# A minibinder at the surface of a histidine kinase

The starting design was an 86-residue minibinder that laid its first two helices against a histidine kinase, with a small contribution from the third. All structures and binding outcomes here were computed, and none was measured.

Target sequence, possibly a single domain of the kinase: MTHQEEIQLLKDSIREKEELIKELSAPIIPSIIPKTILVPLTGALTYERFATIQEKIVNRIPQEKADSVIIDFTAISYREVGDLGMEQLGDRISKLRDSLRLMGVETIFTGFSSTFVQEIIRSGIDTSQLVVHSTFRTGLQYLMKKKGLELVEVENK

Starting binder: NEELTEEEKEEIAKKAAEEYLKDMFEFMKELAVFAKRRVEKGEISKEEGKKQLKQLFKYFFKVAVEKGGVNGDFEELWEELIKFFN

Predicted starting complex, target first:
């Protein structure tokens, strides 16, 4: 193996690890629900990470032929928002929703605590057009109803 | 003395995490039945349906652990859950 071949193998390995890190930082799950993407957020929401999340969502929409995205904030607290701050987070959320709306995609935000919602409102963002649900379950049920679908309660023996 | 002790805070968080997981497990059973119907209609494969259900339940389980820890093994709960899909 030549030095140049070894260098190319190392570059390939670095690129593969970088792509894996991107996948782990913003997982996007094809939904059980037709034409719906799920974005379960975990970990720190830095400016760079939010930009990566937005890019991945936009790129995945045509691949899944999605008309809906559910973004779940259940695992996101003030600690995860950190240095980004609530004002900038609110701005990013609003801009993401507007971008997806231009693509014909409805965005549903789930998992916000009441205090978290109050802080987003205090940031000066018009939240009147955001679709927000306190839990993933209620947000998914809202979307399913709009699609003419329903879940059937499952009884235990 | 209206301030919660650290032990009281931990117990509240643990109970909240357990309730969250219980609620999400019940919800996942409904999703498993829904996914089964999609497989029966040929809309998704059984392999893909199982993969999507497992990815979502892993997420809910992780959130429950982060909220305050849970008593339970992911694989045990998953084996119970997937029975509604199989």
């Amino acid at each position: 193996m030549t030095h140049q071949e070894e260098i190319q193998l190392l570059k390939d390995s670095i690129r593969e690890k970088e792509e894996l890190i991107k996948e782990l930082s913003a997982p996007i799950i094809p939904s059980i629900i037709p034409k719906t993407i799920l974005v379960p957020l975990t970990g720190a929401l830095t400016y760079e990470r939010f930009a990566t999340i937005q890019e991945k969502i936009v790129n995945r929409i045509p691949q899944e032929k999605a008309d809906s995205v559910i973004i779940d904030f259940t695992a996101i607290s003030y600690r995860e928002v950190g240095d980004l701050g609530m004002e900038q987070l609110g701005d990013r959320i609003s801009k993401l929703r507007d971008s997806l709306r231009l693509m014909g995609v409805e965005t549903i935000f789930t998992g916000f605590s009441s205090t978290f919602v109050q802080e987003i409102i205090r940031s000066g963002i018009d939240t009147s057009q955001l679709v927000v649900h306190s839990t993933f379950r209620t947000g998914l049920q809202y979307l399913m109803k709009k699609k003419g679908l329903e879940l059937v309660e499952v009884e235990n023996k | 003395n209206e301030e919660l002790t650290e032990e009281e805070k931990e117990e509240i968080a643990k109970k909240a995490a357990e309730e969250y997981l219980k609620d999400m497990f019940e919800f996942m059973k409904e999703l498993a039945v829904f996914a089964k119907r999609r497989v029966e209609k040929g809309e998704i494969s059984k392999e893909e349906g199982k993969k999507q259900l497992k990815q979502l339940f892993k997420y809910f389980f992780k959130v429950a652990v982060e909220k305050g820890g849970v008593n339970g093994d992911f694989e045990e709960l998953w084996e119970e859950l997937i029975k509604f899909f199989n």

On helix 1, binder F27, L31 and F34 covered a largely hydrophobic surface that included target I32, F136, L140 and L151, while binder E30 paired with target R137. Helix 2 ran across target I29, P30 and L38, and its Y59 hydrogen-bonded to target D72. Each variant was compared with the parent sequence, meaning the best design up to that point.

## Helix 1 and the edges of the interface

If tested, F34N should come out far behind the parent sequence, according to the prediction. This helix 1 phenylalanine had nestled among target I32, I33, P34, M144, L149 and L151. Asparagine reached only L151, and neighbouring contacts rearranged. A small polar amide was probably a poor filling for so hydrophobic a pocket.

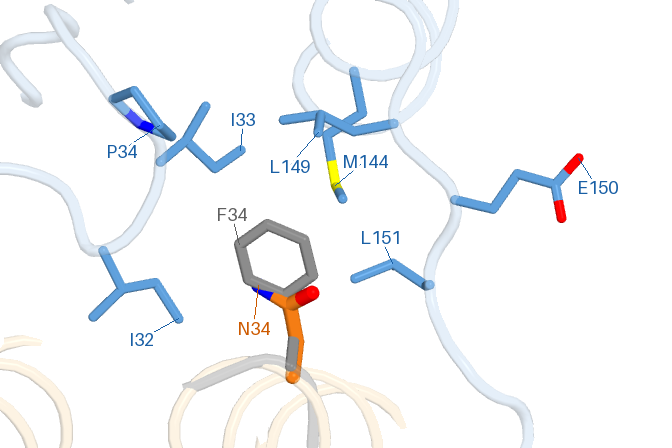
F34N beside target I32, I33, P34, M144, L149 and L151, with the old side chain gray, the new one orange and target residues blue. Dashes in these pictures mark polar contacts in a single prediction; the text goes by what most predictions agree on, which may be fewer bonds.

The F84Y edit was predicted to be neutral for binding. Either ring leaned from helix 3 onto target V154, and the added hydroxyl found no partner. F84 stayed.

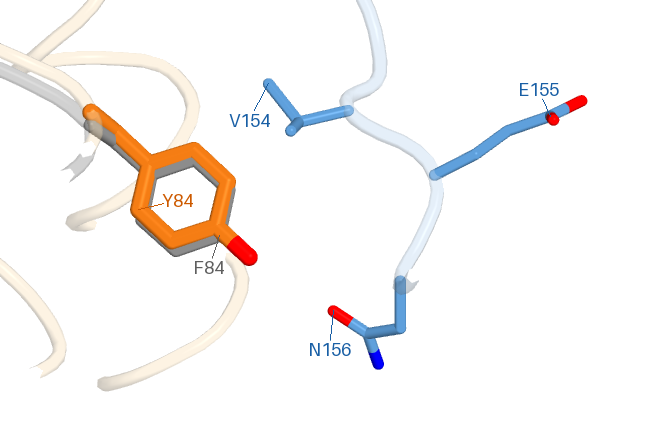
F84Y with target V154, E155 and N156.

Between the parent sequence and the E48K variant, neither was the better predicted binder. The helix 2 glutamate only grazed target P30, and lysine made no lasting contact, which likely explained why reversing the charge mattered so little. The edit was set aside.

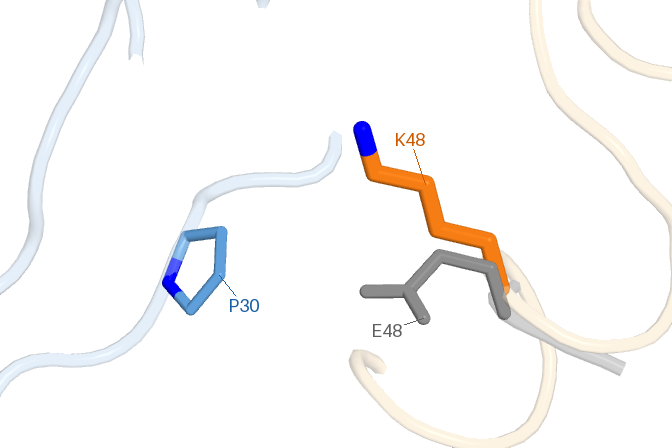
E48K near target P30.

In modelled binding, the F34W variant was impaired. Tryptophan kept most of the pocket contacts but lost target P34, and binder L53 came away from target I32. It did less damage than asparagine, suggesting a pocket that preferred a hydrophobic ring but had limited room.

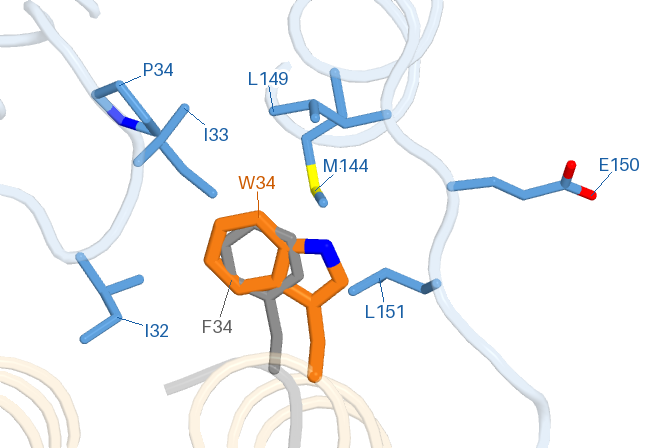
F34W among target I32, I33, P34, M144, L149 and L151.

R38F was expected to fall behind the parent sequence if tested. The helix 1 arginine had hydrogen-bonded to the backbone of target I32 while resting against target P34. Phenylalanine kept only the proline contact, which binder F34 then lost. The ring's inability to donate that hydrogen bond was a plausible cause.

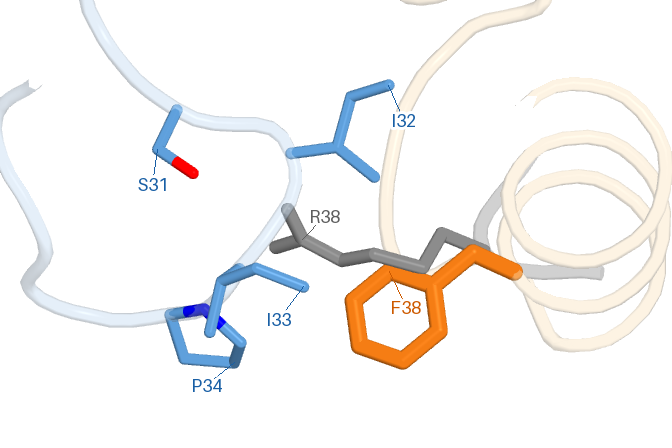
R38F alongside target S31, I32, I33 and P34.

## Around target R137

The E30W edit badly hurt predicted binding. Tryptophan gave up the salt bridge from helix 1 to target R137 and lay against target L151 and V154. Binder L31 and F34 lost their hold on L151, and binder K29 lost V154. Although binder D23 picked up R137, the bulky ring seemed to have displaced its own neighbours.

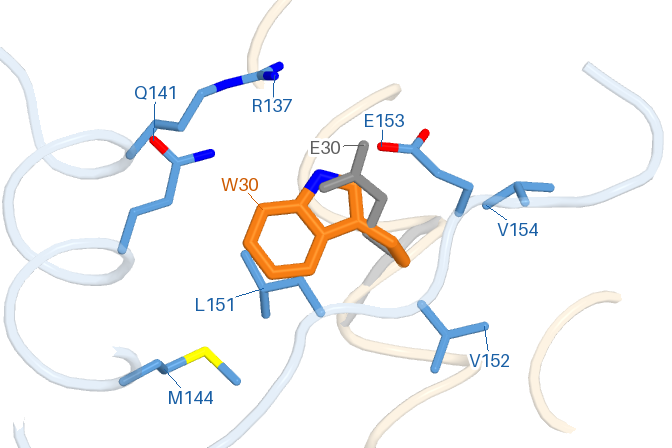
E30W with target R137, M144, L151, E153 and V154.

Of the parent sequence and the M24N variant, the calculations preferred neither. The helix 1 methionine merely brushed target R137, and asparagine had no stable partner on the target, so there was apparently little to lose. M24 remained.

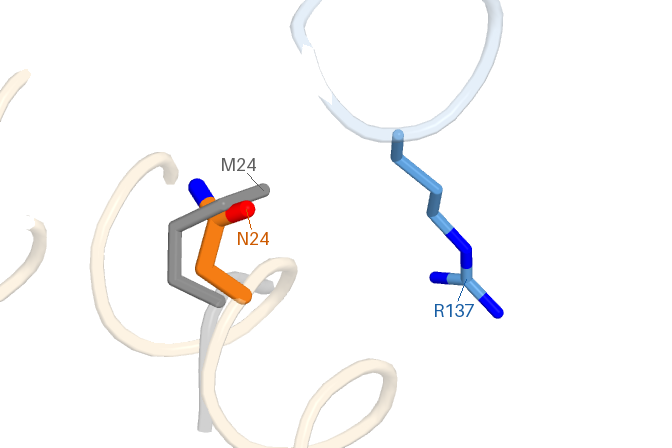
M24N near target R137.

## The helix 2 face

Predicted binding improved with Q52R, and this variant became the parent sequence. Like glutamine, arginine lay along target P30 and I32, but its hydrogen bond went to the backbone of target S31 instead of I32, and it added a salt bridge to target E64. The longer, positively charged side chain probably helped by reaching that carboxylate without sacrificing packing.

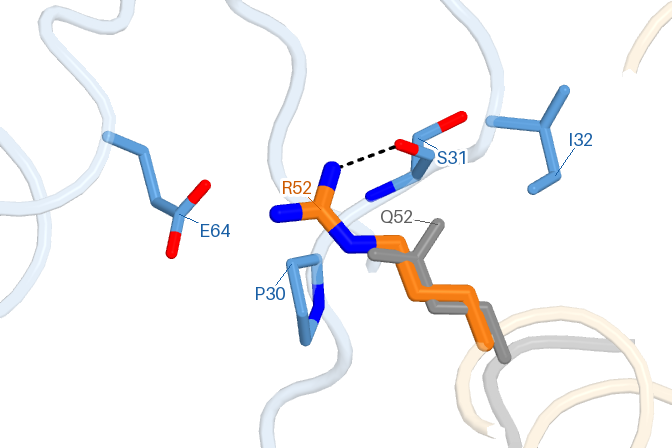
Q52R with target P30, S31, I32 and E64.

In a test, L56K would be expected to trail the new parent sequence by a wide margin. Leucine had sat against target L38 and F136. With lysine, the binder could not be placed reliably, so there were no new contacts to interpret. The cost of burying a charge against nonpolar side chains was the likely reason.

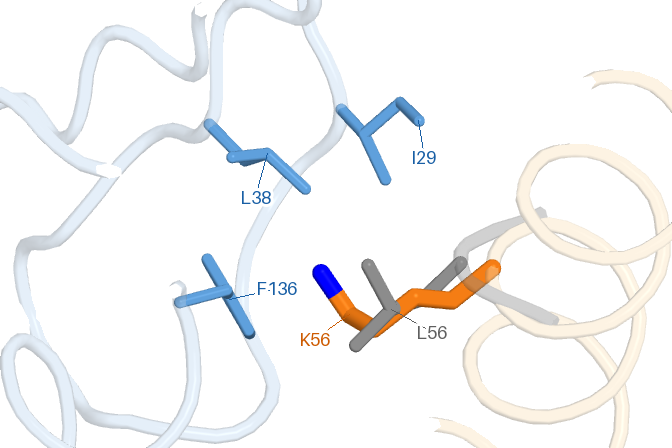
L56K beside target I29, L38 and F136.

## Helix 1 against target F136, R137 and L140

The F27L edit helped computed binding and was carried forward with Q52R. Leucine retained target F136, R137 and L140 but no longer reached target L151. Elsewhere, binder D23 gained a salt bridge to R137, and binder L56 lost F136. The smaller side chain may have let helix 1 settle more comfortably, though the contacts alone did not establish why.

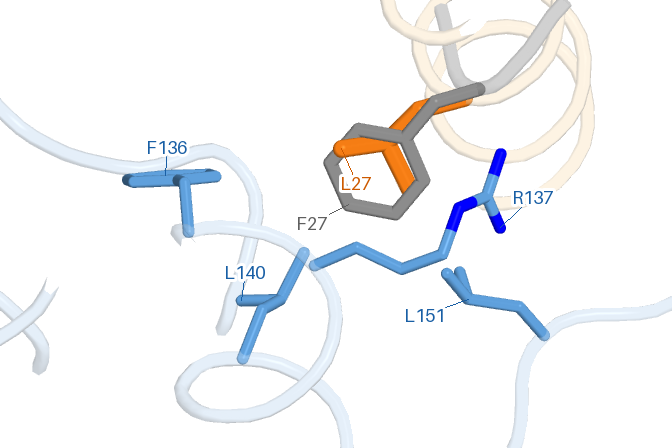
F27L facing target F136, R137, L140 and L151.

Neither the updated parent sequence nor its E30Q variant emerged as the stronger predicted binder, and E30 stayed. Glutamine replaced the salt bridge to target R137 with a hydrogen bond, kept target L151, touched target V154 and hydrogen-bonded to the backbone of target V152. Taken with E30W, this suggested that a slim polar side chain mattered more than the charge, at least in this background.

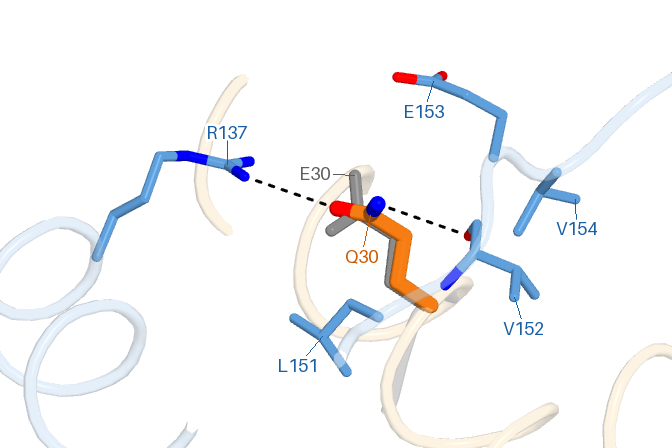
E30Q with target R137, L151, V152, E153 and V154.

As for D23E, modelled binding was essentially unchanged, and the edit was not kept. Aspartate had engaged target R137 through a salt bridge and a backbone hydrogen bond, whereas the longer glutamate scarcely reached it. The contacts did not explain why this loss was tolerated, and the result cautioned against crediting that bridge for the F27L gain.

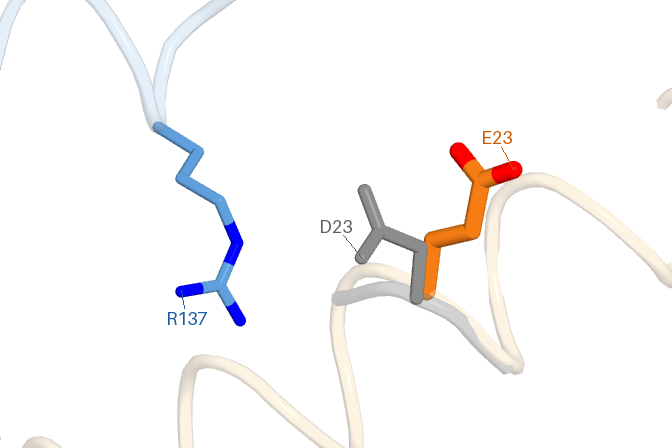
D23E next to target R137.

## Contacts with target V154, I29 and L140

F84H was predicted to come out level with the parent sequence if tested, and was not adopted. Histidine met target V154 from helix 3 just as phenylalanine and tyrosine had. This peripheral contact appeared indifferent to the ring's polarity.

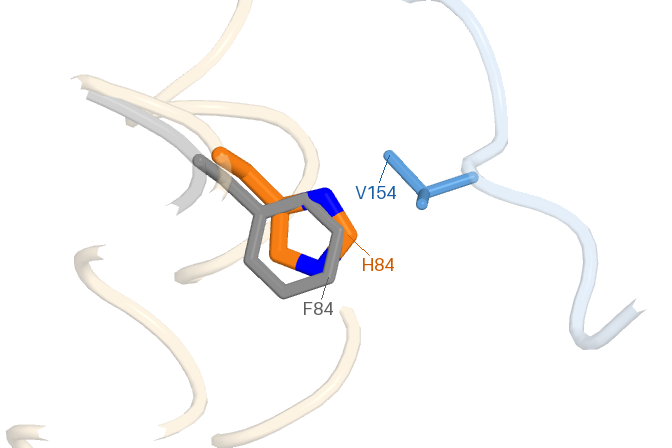
F84H beside target V154.

The Q55L edit was neutral for computed binding, so glutamine stayed. Both side chains reached from helix 2 to target I29, and the more hydrophobic leucine found no additional partner.

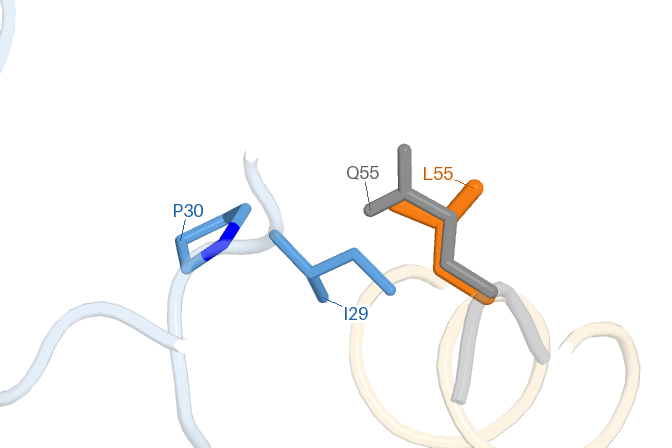
Q55L with target I29 and P30.

Of the parent sequence and the L27Y variant, the parent was by far the better predicted binder. Tyrosine touched target F136, R137, L140 and L151, as the original phenylalanine had. However, binder L31 lost L140, and binder D23 lost both its links to R137. With leucine outperforming both rings, aromatic bulk probably disturbed the seating of helix 1, and the hydroxyl may have been awkward to bury.

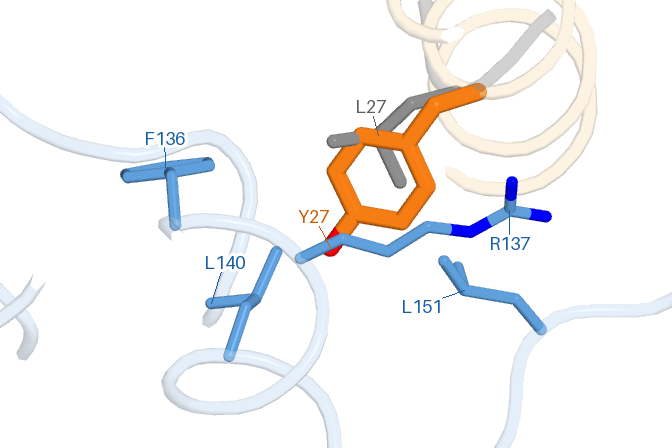
L27Y facing target F136, R137, L140 and L151.

In predicted binding, the Q55Y variant was unchanged, and it was not retained. Tyrosine rested on target I29 like glutamine and leucine before it, suggesting that this spot on helix 2 was open enough to accept quite different side chains.

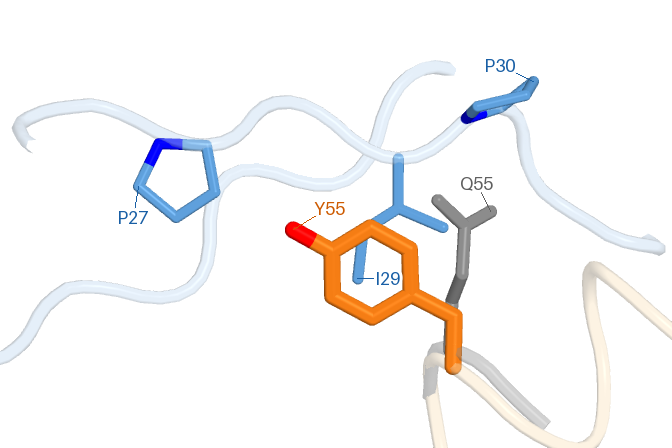
Q55Y near target P27, I29 and P30.

## The interface as a whole

The best design combined F27L+Q52R. It was predicted to bind better than the starting design, and its interface was modelled with confidence.

Final binder: NEELTEEEKEEIAKKAAEEYLKDMFELMKELAVFAKRRVEKGEISKEEGKKRLKQLFKYFFKVAVEKGGVNGDFEELWEELIKFFN

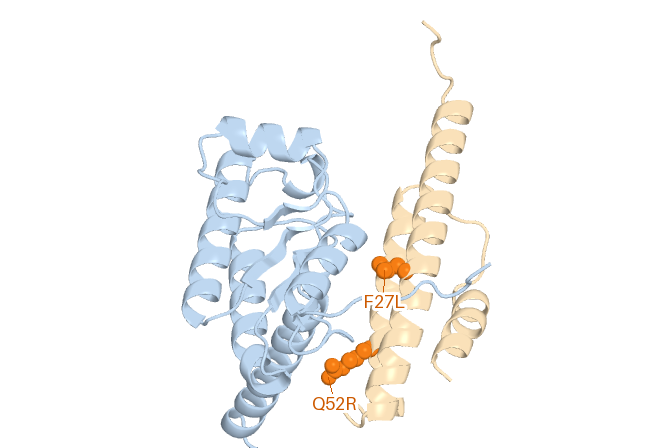
The final complex, with the target pale blue, the binder pale orange and the F27L+Q52R side chains as orange spheres.

The predictions favored a hydrophobic centre with carefully sized side chains. On the binder, that meant phenylalanine at 34 for the pocket between target I32 and L151, leucine at 27 against target F136 and L140, and a nonpolar residue such as leucine at 56 beside target L38.

Around that centre, they favored polar side chains with definite partners: binder R38 for the backbone of target I32, binder R52 for target E64 and the S31 backbone, and glutamate or glutamine at binder position 30 for target R137. Binder Y20, L31, Y59 and F60 also lined the interface, but were never varied. Binder positions 23, 24, 48, 55 and 84 accepted the edits tried without predicted benefit.

The choices to avoid in the binder, by these predictions, were a small polar residue or an oversized ring at 34, aromatic bulk at 27 or 30, a buried charge at 56, and loss of the hydrogen-bond donor at 38.